The target is a cytitidyltransferase from Kyanoviridae.

Target sequence: MKRVVFTWGRFNPPTIGHKKLLDNTARIARYWGGDFFIYATQTHKKPKDPLKFERKVEWMRQMFPEYANNIIYDPNVNTFIVLLQKLQVEYDEVIWVAGSDRVPKYKEILENYNGKEFYYHTYHCVSAGTRDPDAEGAAGMSASKMRDAAKDIRTKDFEKGIPNSLSSKKKMQLMKEVRNGMGLP

Starting binder: SLDKKDVKEFKKLLSEEEDEADALILAAKLAKGYAKRLAGKSKKEQKKLEKEMHRVLFNFVMKKFKNQ

Computed backbone of the complex, before any changes:
């Protein structure tokens, strides 16, 4: 029996707030024993999806270098149904890790479609132990707050949402790329 | 054997969903509800119709979200 643990998110842009989700996903994979993967959505619609998928993955890997090999770039996996269909080829057990507010919905997806569109002997959706990055939280900048800061050229607010492992030059490059992806100069 | 008017209405409802998970949940609910309202059908026939409608709606949702 081979187990996979994954998380699925927008990461547009990725933020220090997503680090909590990834750290908790990794901890769950370590506790259960299994392979661990991070997948991002591929939607690129202005203004809420400013980064192209390839660029988003590159930024994710720079922000979270400890997970660079777990962050997957696969253009063919453009929905989580396709992801589950891909993973079933190698894995018998799946654990989908998500923010607490998303878990009921993803559990319902697994219940409705396991045995129909994909097959796992064992399937779970579990909380990362924190709310979705869009929820009010003490620790992080949500992706929507980052887009707002970029829109308004609030540089200090934007930089607060990026790990200090990135240089100031890299933080500014990301802000410019987010603004361009939103259709702003 | 699926009602064309109902299929069209269900696809319209599904096209309004912006979230993939919400669309997939709605597709399952619509298929189940469709099969249950067919009075006079056996449980086996209702399951067959539910599966057929669900497959049609699932394919529609996947086409939408794969194409963005």
């Amino acid at each position: 029996m081979k187990r996979v643990v994954f998380t699925w998110g927008r990461f547009n842009p990725p933020t220090i707030g997503h680090k909590k989700l990834l750290d908790n996903t990794a901890r769950i994979a370590r506790y259960w024993g299994g392979d661990f993967f991070i997948y991002a959505t591929q939607t690129h619609k202005k203004p809420k999806d400013p980064l192209k998928f390839e660029r988003k993955v590159e930024w994710m890997r720079q922000m979270f270098p400890e997970y660079a090999n777990n962050i997957i770039y696969d253009p063919n996996v453009n929905t989580f149904i396709v992801l589950l269909q891909k993973l079933q080829v190698e894995y018998d057990e799946v654990i989908w890790v998500a923010g607490s507010d998303r878990v009921p919905k993803y559990k319902e997806i697994l219940e409705n479609y396991n045995g129909k569109e994909f097959y796992y002997h064992t399937y779970h959706c579990v909380s990362a132990g924190t709310r979705d990055p869009d929820a009010e939280g003490a620790a992080g900048m949500s992706a929507s707050k980052m887009r707002d800061a970029a829109k308004d050229i609030r540089t200090k607010d934007f930089e607060k949402g990026i790990p200090n492992s990135l240089s100031s030059k890299k933080k500014m490059q990301l802000m410019k790329e987010v603004r361009n992806g939103m259709g702003l100069p | 054997s699926l009602d064309k008017k109902d299929v069209k209405e269900f696809k319209k409802l599904l096209s309004e969903e912006e979230d993939e998970a919400d669309a997939l949940i709605l597709a399952a609910k619509l298929a189940k509800g469709y099969a249950k309202r067919l009075a006079g059908k056996s449980k086996k026939e209702q399951k067959k119709l539910e599966k057929e409608m669900h497959r049609v709606l699932f394919n529609f949702v996947m086409k939408k979200f794969k194409n963005q």

All structures and binding changes described here are computed predictions, and none has been confirmed by measurement.

Q: Is the predicted effect of the binder swap N67K on affinity positive, negative, or null?

A: Null, so the starting design remains the current lead. Neither asparagine nor lysine keeps a steady hold on the target from this spot in helix 3. Elsewhere, binder D19 loses its salt bridge to target K105 at no apparent cost.

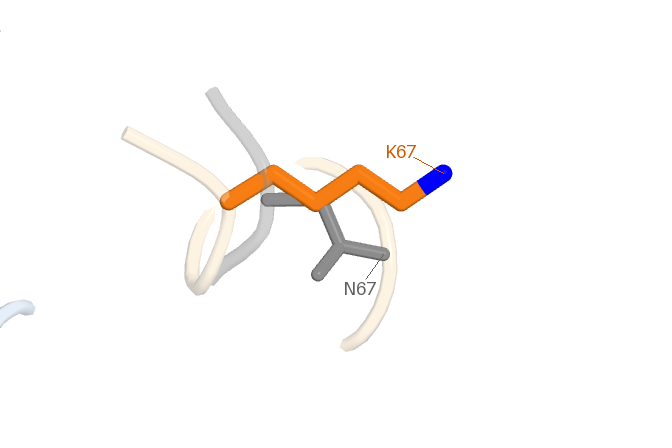
N67K, with the old side chain gray and the new one orange; target residues, blue in close-ups, are too distant to appear here. Each close-up shows one of several predicted models, with close polar atoms joined by dashes; a bond that most other predictions lack is treated as absent in the text.

Q: What happens to binding if we go with I25L?

A: Nothing really; predicted binding is roughly unchanged, and I25 stays. Leucine is as large and greasy as isoleucine, and from helix 2 it rests against the same target residues, K105, E108 and I109.

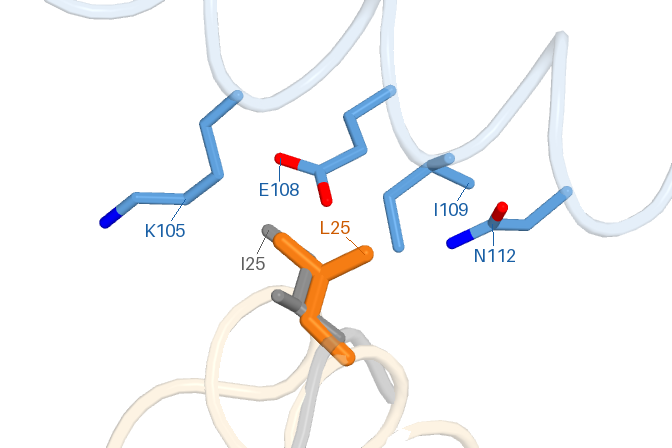
I25L beside target K105, E108, I109 and N112.

Q: Does the variant with E20T and A21M gain or lose affinity compared with the current lead?

A: It loses a great deal of predicted affinity and is dropped. In helix 2, threonine gives up E20's hydrogen bond to target T79 and only grazes target F80. Methionine keeps alanine's target neighbours, F80, K105, Y106 and I109, and also reaches W96. It may crowd a snug site, but either swap could be responsible.

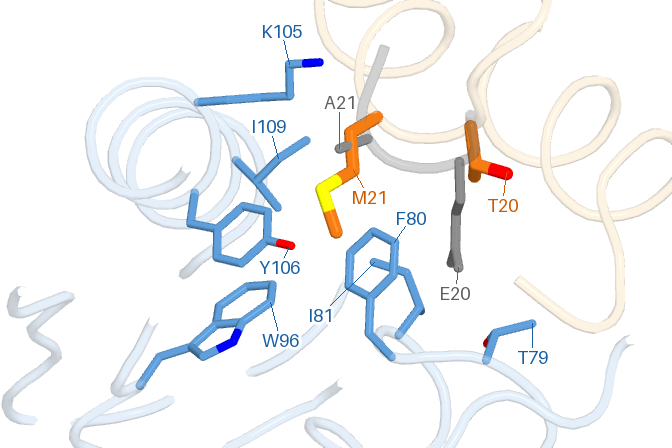
E20T and A21M among target T79, F80, W96, K105, Y106 and I109.

Q: Is the effect of L24M plus I25V positive, negative, or null?

A: Negative for predicted affinity, so neither helix 2 swap is kept. Methionine retains leucine's contacts with target I81, I109 and Y113 but misses F80, while the shorter valine no longer reaches target K105. Looser packing is a plausible cause, though the two effects cannot be separated.

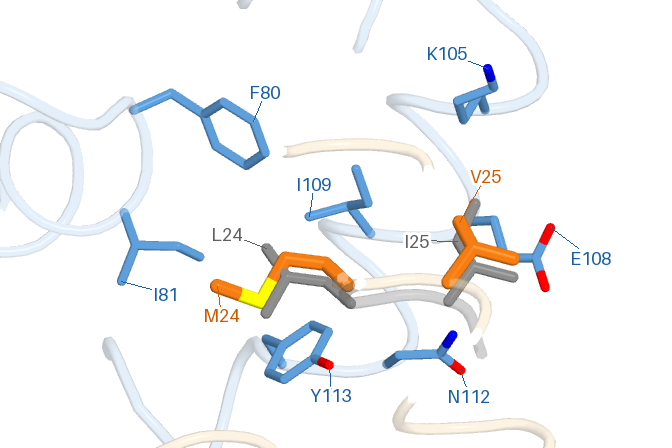
L24M and I25V with target F80, I81, K105, I109 and Y113.

Q: What happens to binding with E50T and R55K?

A: It is predicted to improve, and this variant becomes the current lead. Both swaps lie in helix 3. Lysine at 55 forms a salt bridge with target E117, where arginine, despite having the same charge, has no lasting contact. Position 50 has no steady partner before or after. The bridge is the visible gain, but E50T may contribute too.

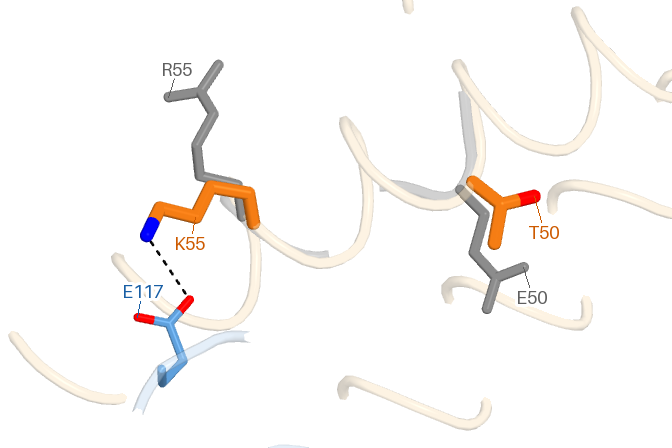
E50T and R55K with target E117.

Q: Does pairing D19E with F58I gain or lose affinity?

A: It loses heavily in the prediction and is set aside. In the current lead, loop residue D19 only brushes target R102 and K105, while F58 in helix 3 lies against target I81, Y113 and E117. The variant cannot be placed reliably on the target, so its contacts are unknown. Losing the aromatic ring is a reasonable suspect, but unproven.

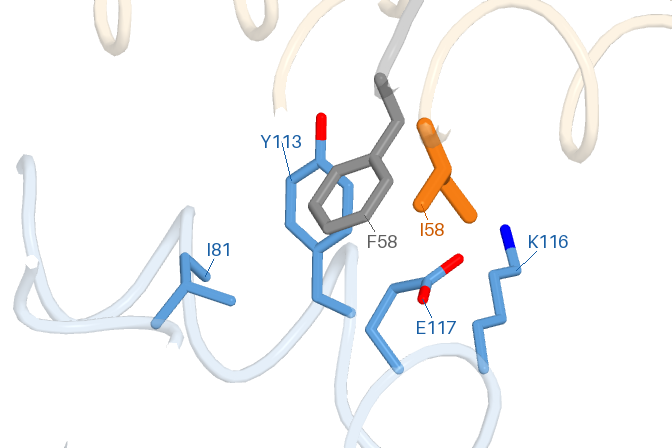
F58I, laid onto the earlier design's pose, with target I81, Y113, K116 and E117.

Q: Is K51D positive, negative, or null for affinity?

A: Positive, by the prediction, making this the current lead. Lysine at this helix 3 position has no steady target partner, whereas aspartate forms a salt bridge with target K116. Binder H54 also gains a hydrogen bond to that lysine. Reversing the charge probably helps by offering K116 an attractive neighbour.

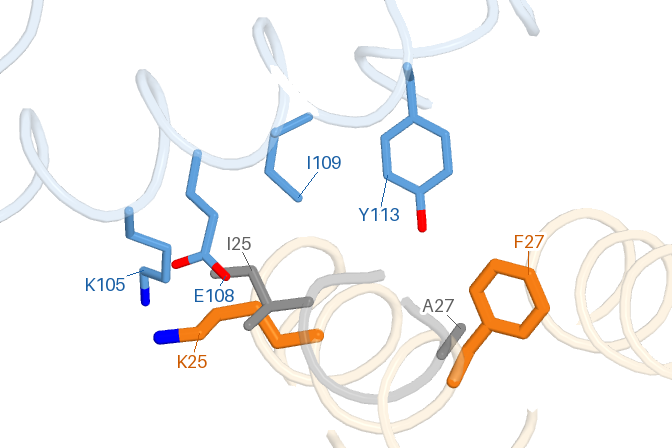
I25K and A27F with target K105, E108, I109 and Y113.



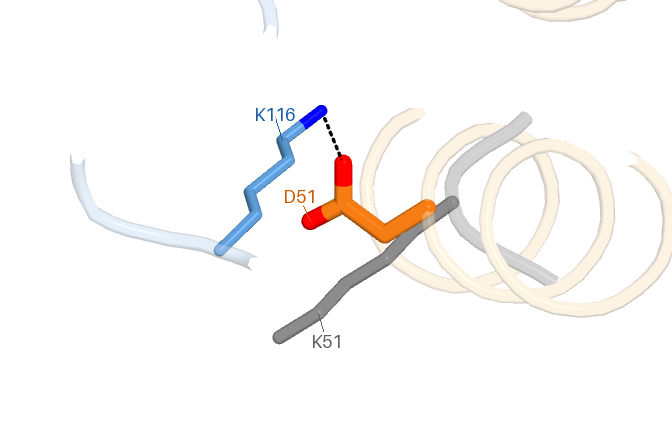
K51D with target K116.

Q: What happens to binding with I25K and A27F, a variant made just before K51D on the preceding lead?

A: Predicted binding gets much weaker, and both helix 2 swaps are discarded. Lysine gains a salt bridge to target E108 but loses isoleucine's contact with I109. Phenylalanine presses against target Y113, which alanine only skims, and binder H54 loses its hydrogen bond to that tyrosine. The new contacts may come at the price of a disturbed hydrophobic fit, though neither swap is tested alone.

Q: Does A21K gain or lose affinity compared with the current lead, which carries K51D?

A: It loses predicted affinity, so alanine stays. Here alanine touches target F80. Lysine adds target K105 and Y106, but brings its positive charge close to target R102. Repulsion may explain the loss, and so may bulk, which would also fit the earlier variant containing A21M.

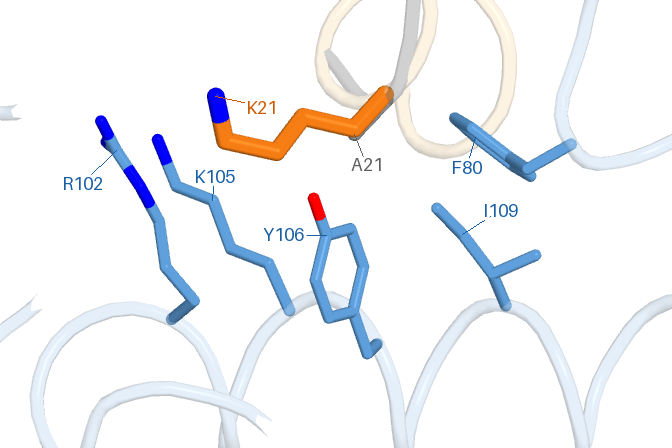
A21K among target F80, R102, K105, Y106 and I109.

Q: Is the effect of K66Q positive, negative, or null?

A: Null for predicted affinity, and K66 is retained. Both residues make a backbone hydrogen bond from helix 3 to target N78, which may be why the side chain matters little. Glutamine's added contact with target V82 brings no clear benefit.

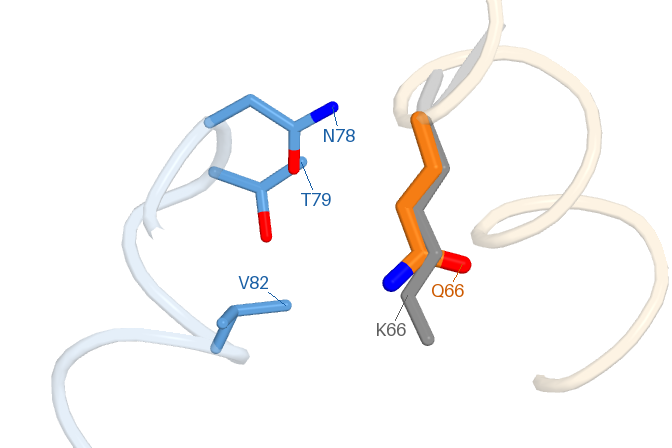
K66Q near target N78, T79 and V82.

Q: What happens to binding if we go with E20M?

A: It stays about level in the prediction, so the current lead stands. Methionine keeps glutamate's contacts with target T79 and F80 and adds I81. Binder N67 picks up hydrogen bonds to target Q42 and T43, while binder A21, M62 and K66 lose contacts. These gains and losses may cancel.

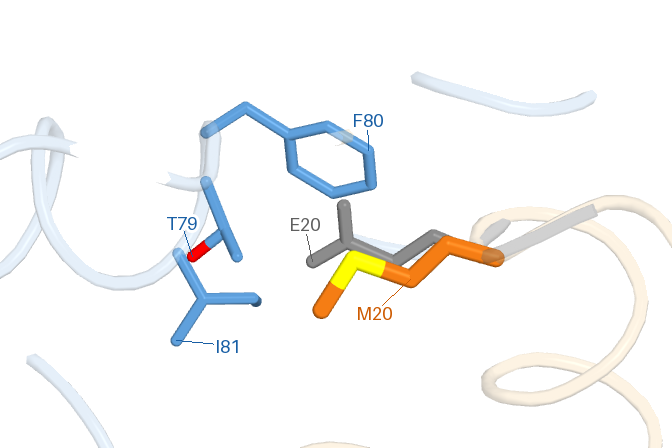
E20M beside target T79, F80 and I81.

Q: Does the variant with E45L and H54M gain or lose affinity?

A: It gains predicted affinity and takes over as the current lead. Both positions are in helix 3, and 45 has no steady target contact either way. Methionine at 54 gives up histidine's hydrogen bonds to target Y113 and K116 but still leans on Y113, and binder K32 gains a hydrogen bond to target N112. A flexible nonpolar side chain may suit the tyrosine ring, but the contacts do not settle which swap helps.

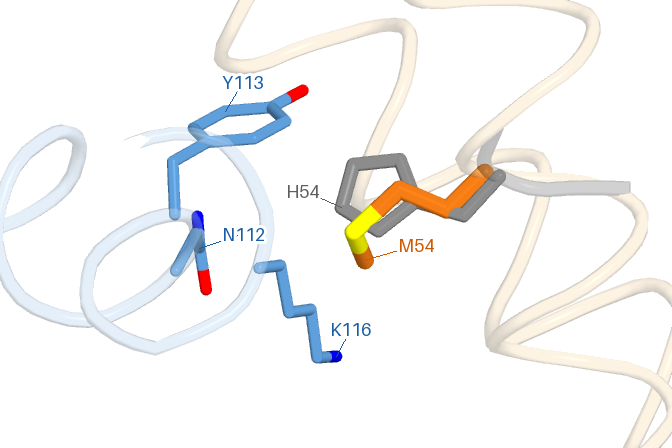
H54M with target N112, Y113 and K116.

Q: Is F58A positive, negative, or null for affinity?

A: Negative in the prediction, so F58 stays. Alanine still meets target Y113 and E117 but cannot reach I81, and binder E20 and M62 lose interactions with target T79. This lone swap suggests that the large ring fills hydrophobic space and helps seat the nearby interface.

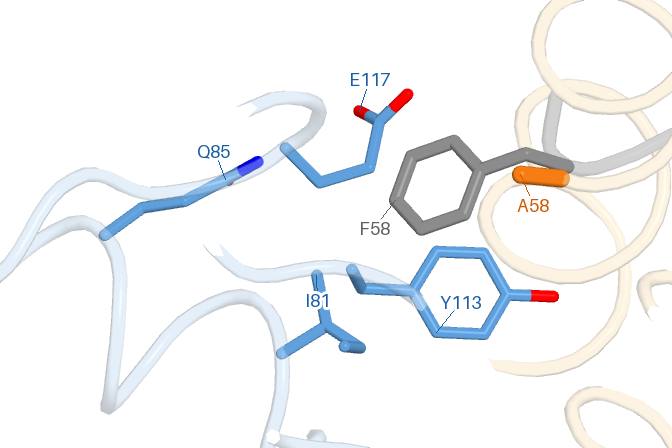
F58A with target I81, Q85, Y113 and E117.

Q: What happens to binding when E20M is combined with M54A?

A: Predicted binding gets weaker, and the pair is dropped. M20 again touches target T79, F80 and I81, without glutamate's hydrogen bond, while alanine at 54 loses hold of target Y113. Since E20M alone is about neutral in an earlier lead, M54A is the likelier cause.

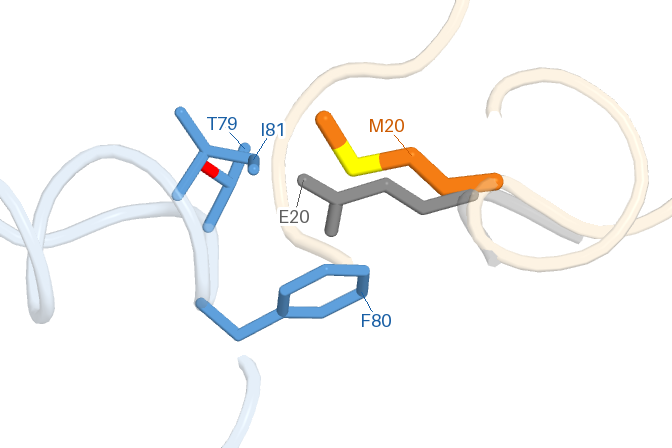
E20M with target T79, F80 and I81.

Q: Does combining F58H and M62W gain or lose affinity?

A: It loses by a wide margin in the prediction, and neither helix 3 swap survives. Histidine hydrogen-bonds to target E117 but leaves I81, and binder K55 loses its salt bridge to E117. Tryptophan merely skims target T79 and V82, whereas methionine nestles against T79 and I81. Uncovering I81 and breaking the bridge could both matter.

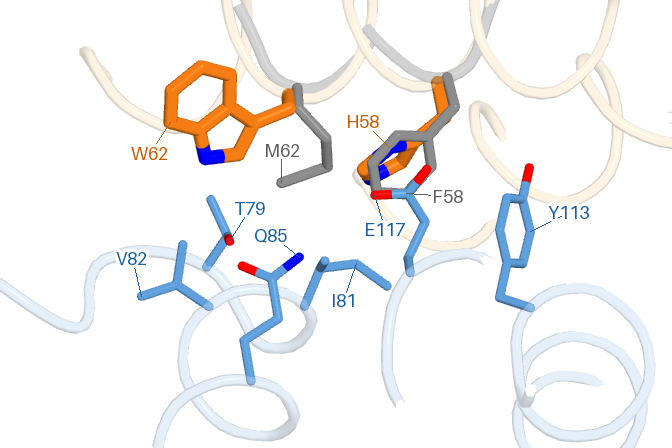
F58H and M62W among target T79, I81, V82, Y113 and E117.

Q: Is the effect of A27V positive, negative, or null?

A: Null for predicted affinity, leaving the current lead in place. Valine, like alanine, only grazes target Y113 from helix 2, so its extra bulk seems to find little use.

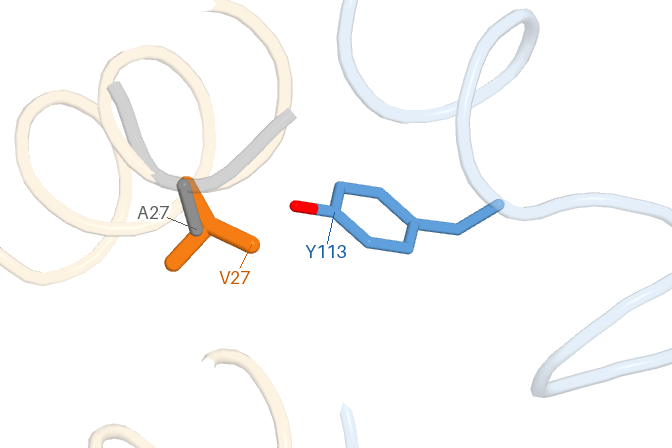
A27V beside target Y113.

The best design overall carries E45L, E50T, K51D, H54M and R55K, and is predicted to bind far better than the start: SLDKKDVKEFKKLLSEEEDEADALILAAKLAKGYAKRLAGKSKKLQKKLTDEMMKVLFNFVMKKFKNQ

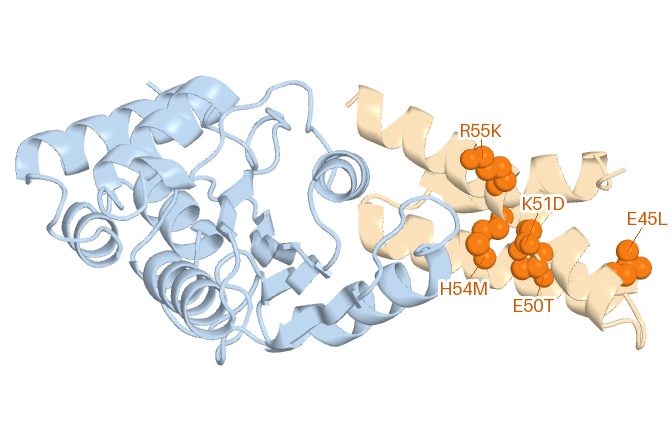
The final complex, with the target pale blue, the binder pale orange and side chains that differ from the start as orange spheres.

The predictions favor a binder that covers the target's hydrophobic patch of F80, I81, I109 and Y113 with well-fitted nonpolar side chains. On binder helix 2, that means a small alanine at 21, leucine at 24, and isoleucine or leucine at 25. On helix 3, it means phenylalanine at 58, flanked by methionines at 54 and 62. Around the patch, they favor complementary charges, with binder D51 facing target K116 and binder K55 facing target E117. Single swaps support A21, D51 and F58 most directly, while the other preferences rest largely on paired changes.

Binder positions 20, 27, 66 and 67 each tolerate a swap without predicted gain. The changes to avoid are a long or positive side chain at 21, a smaller or polar one at 58, trimming 54 to alanine, and trading away coverage of target I81 or I109 for a new polar contact.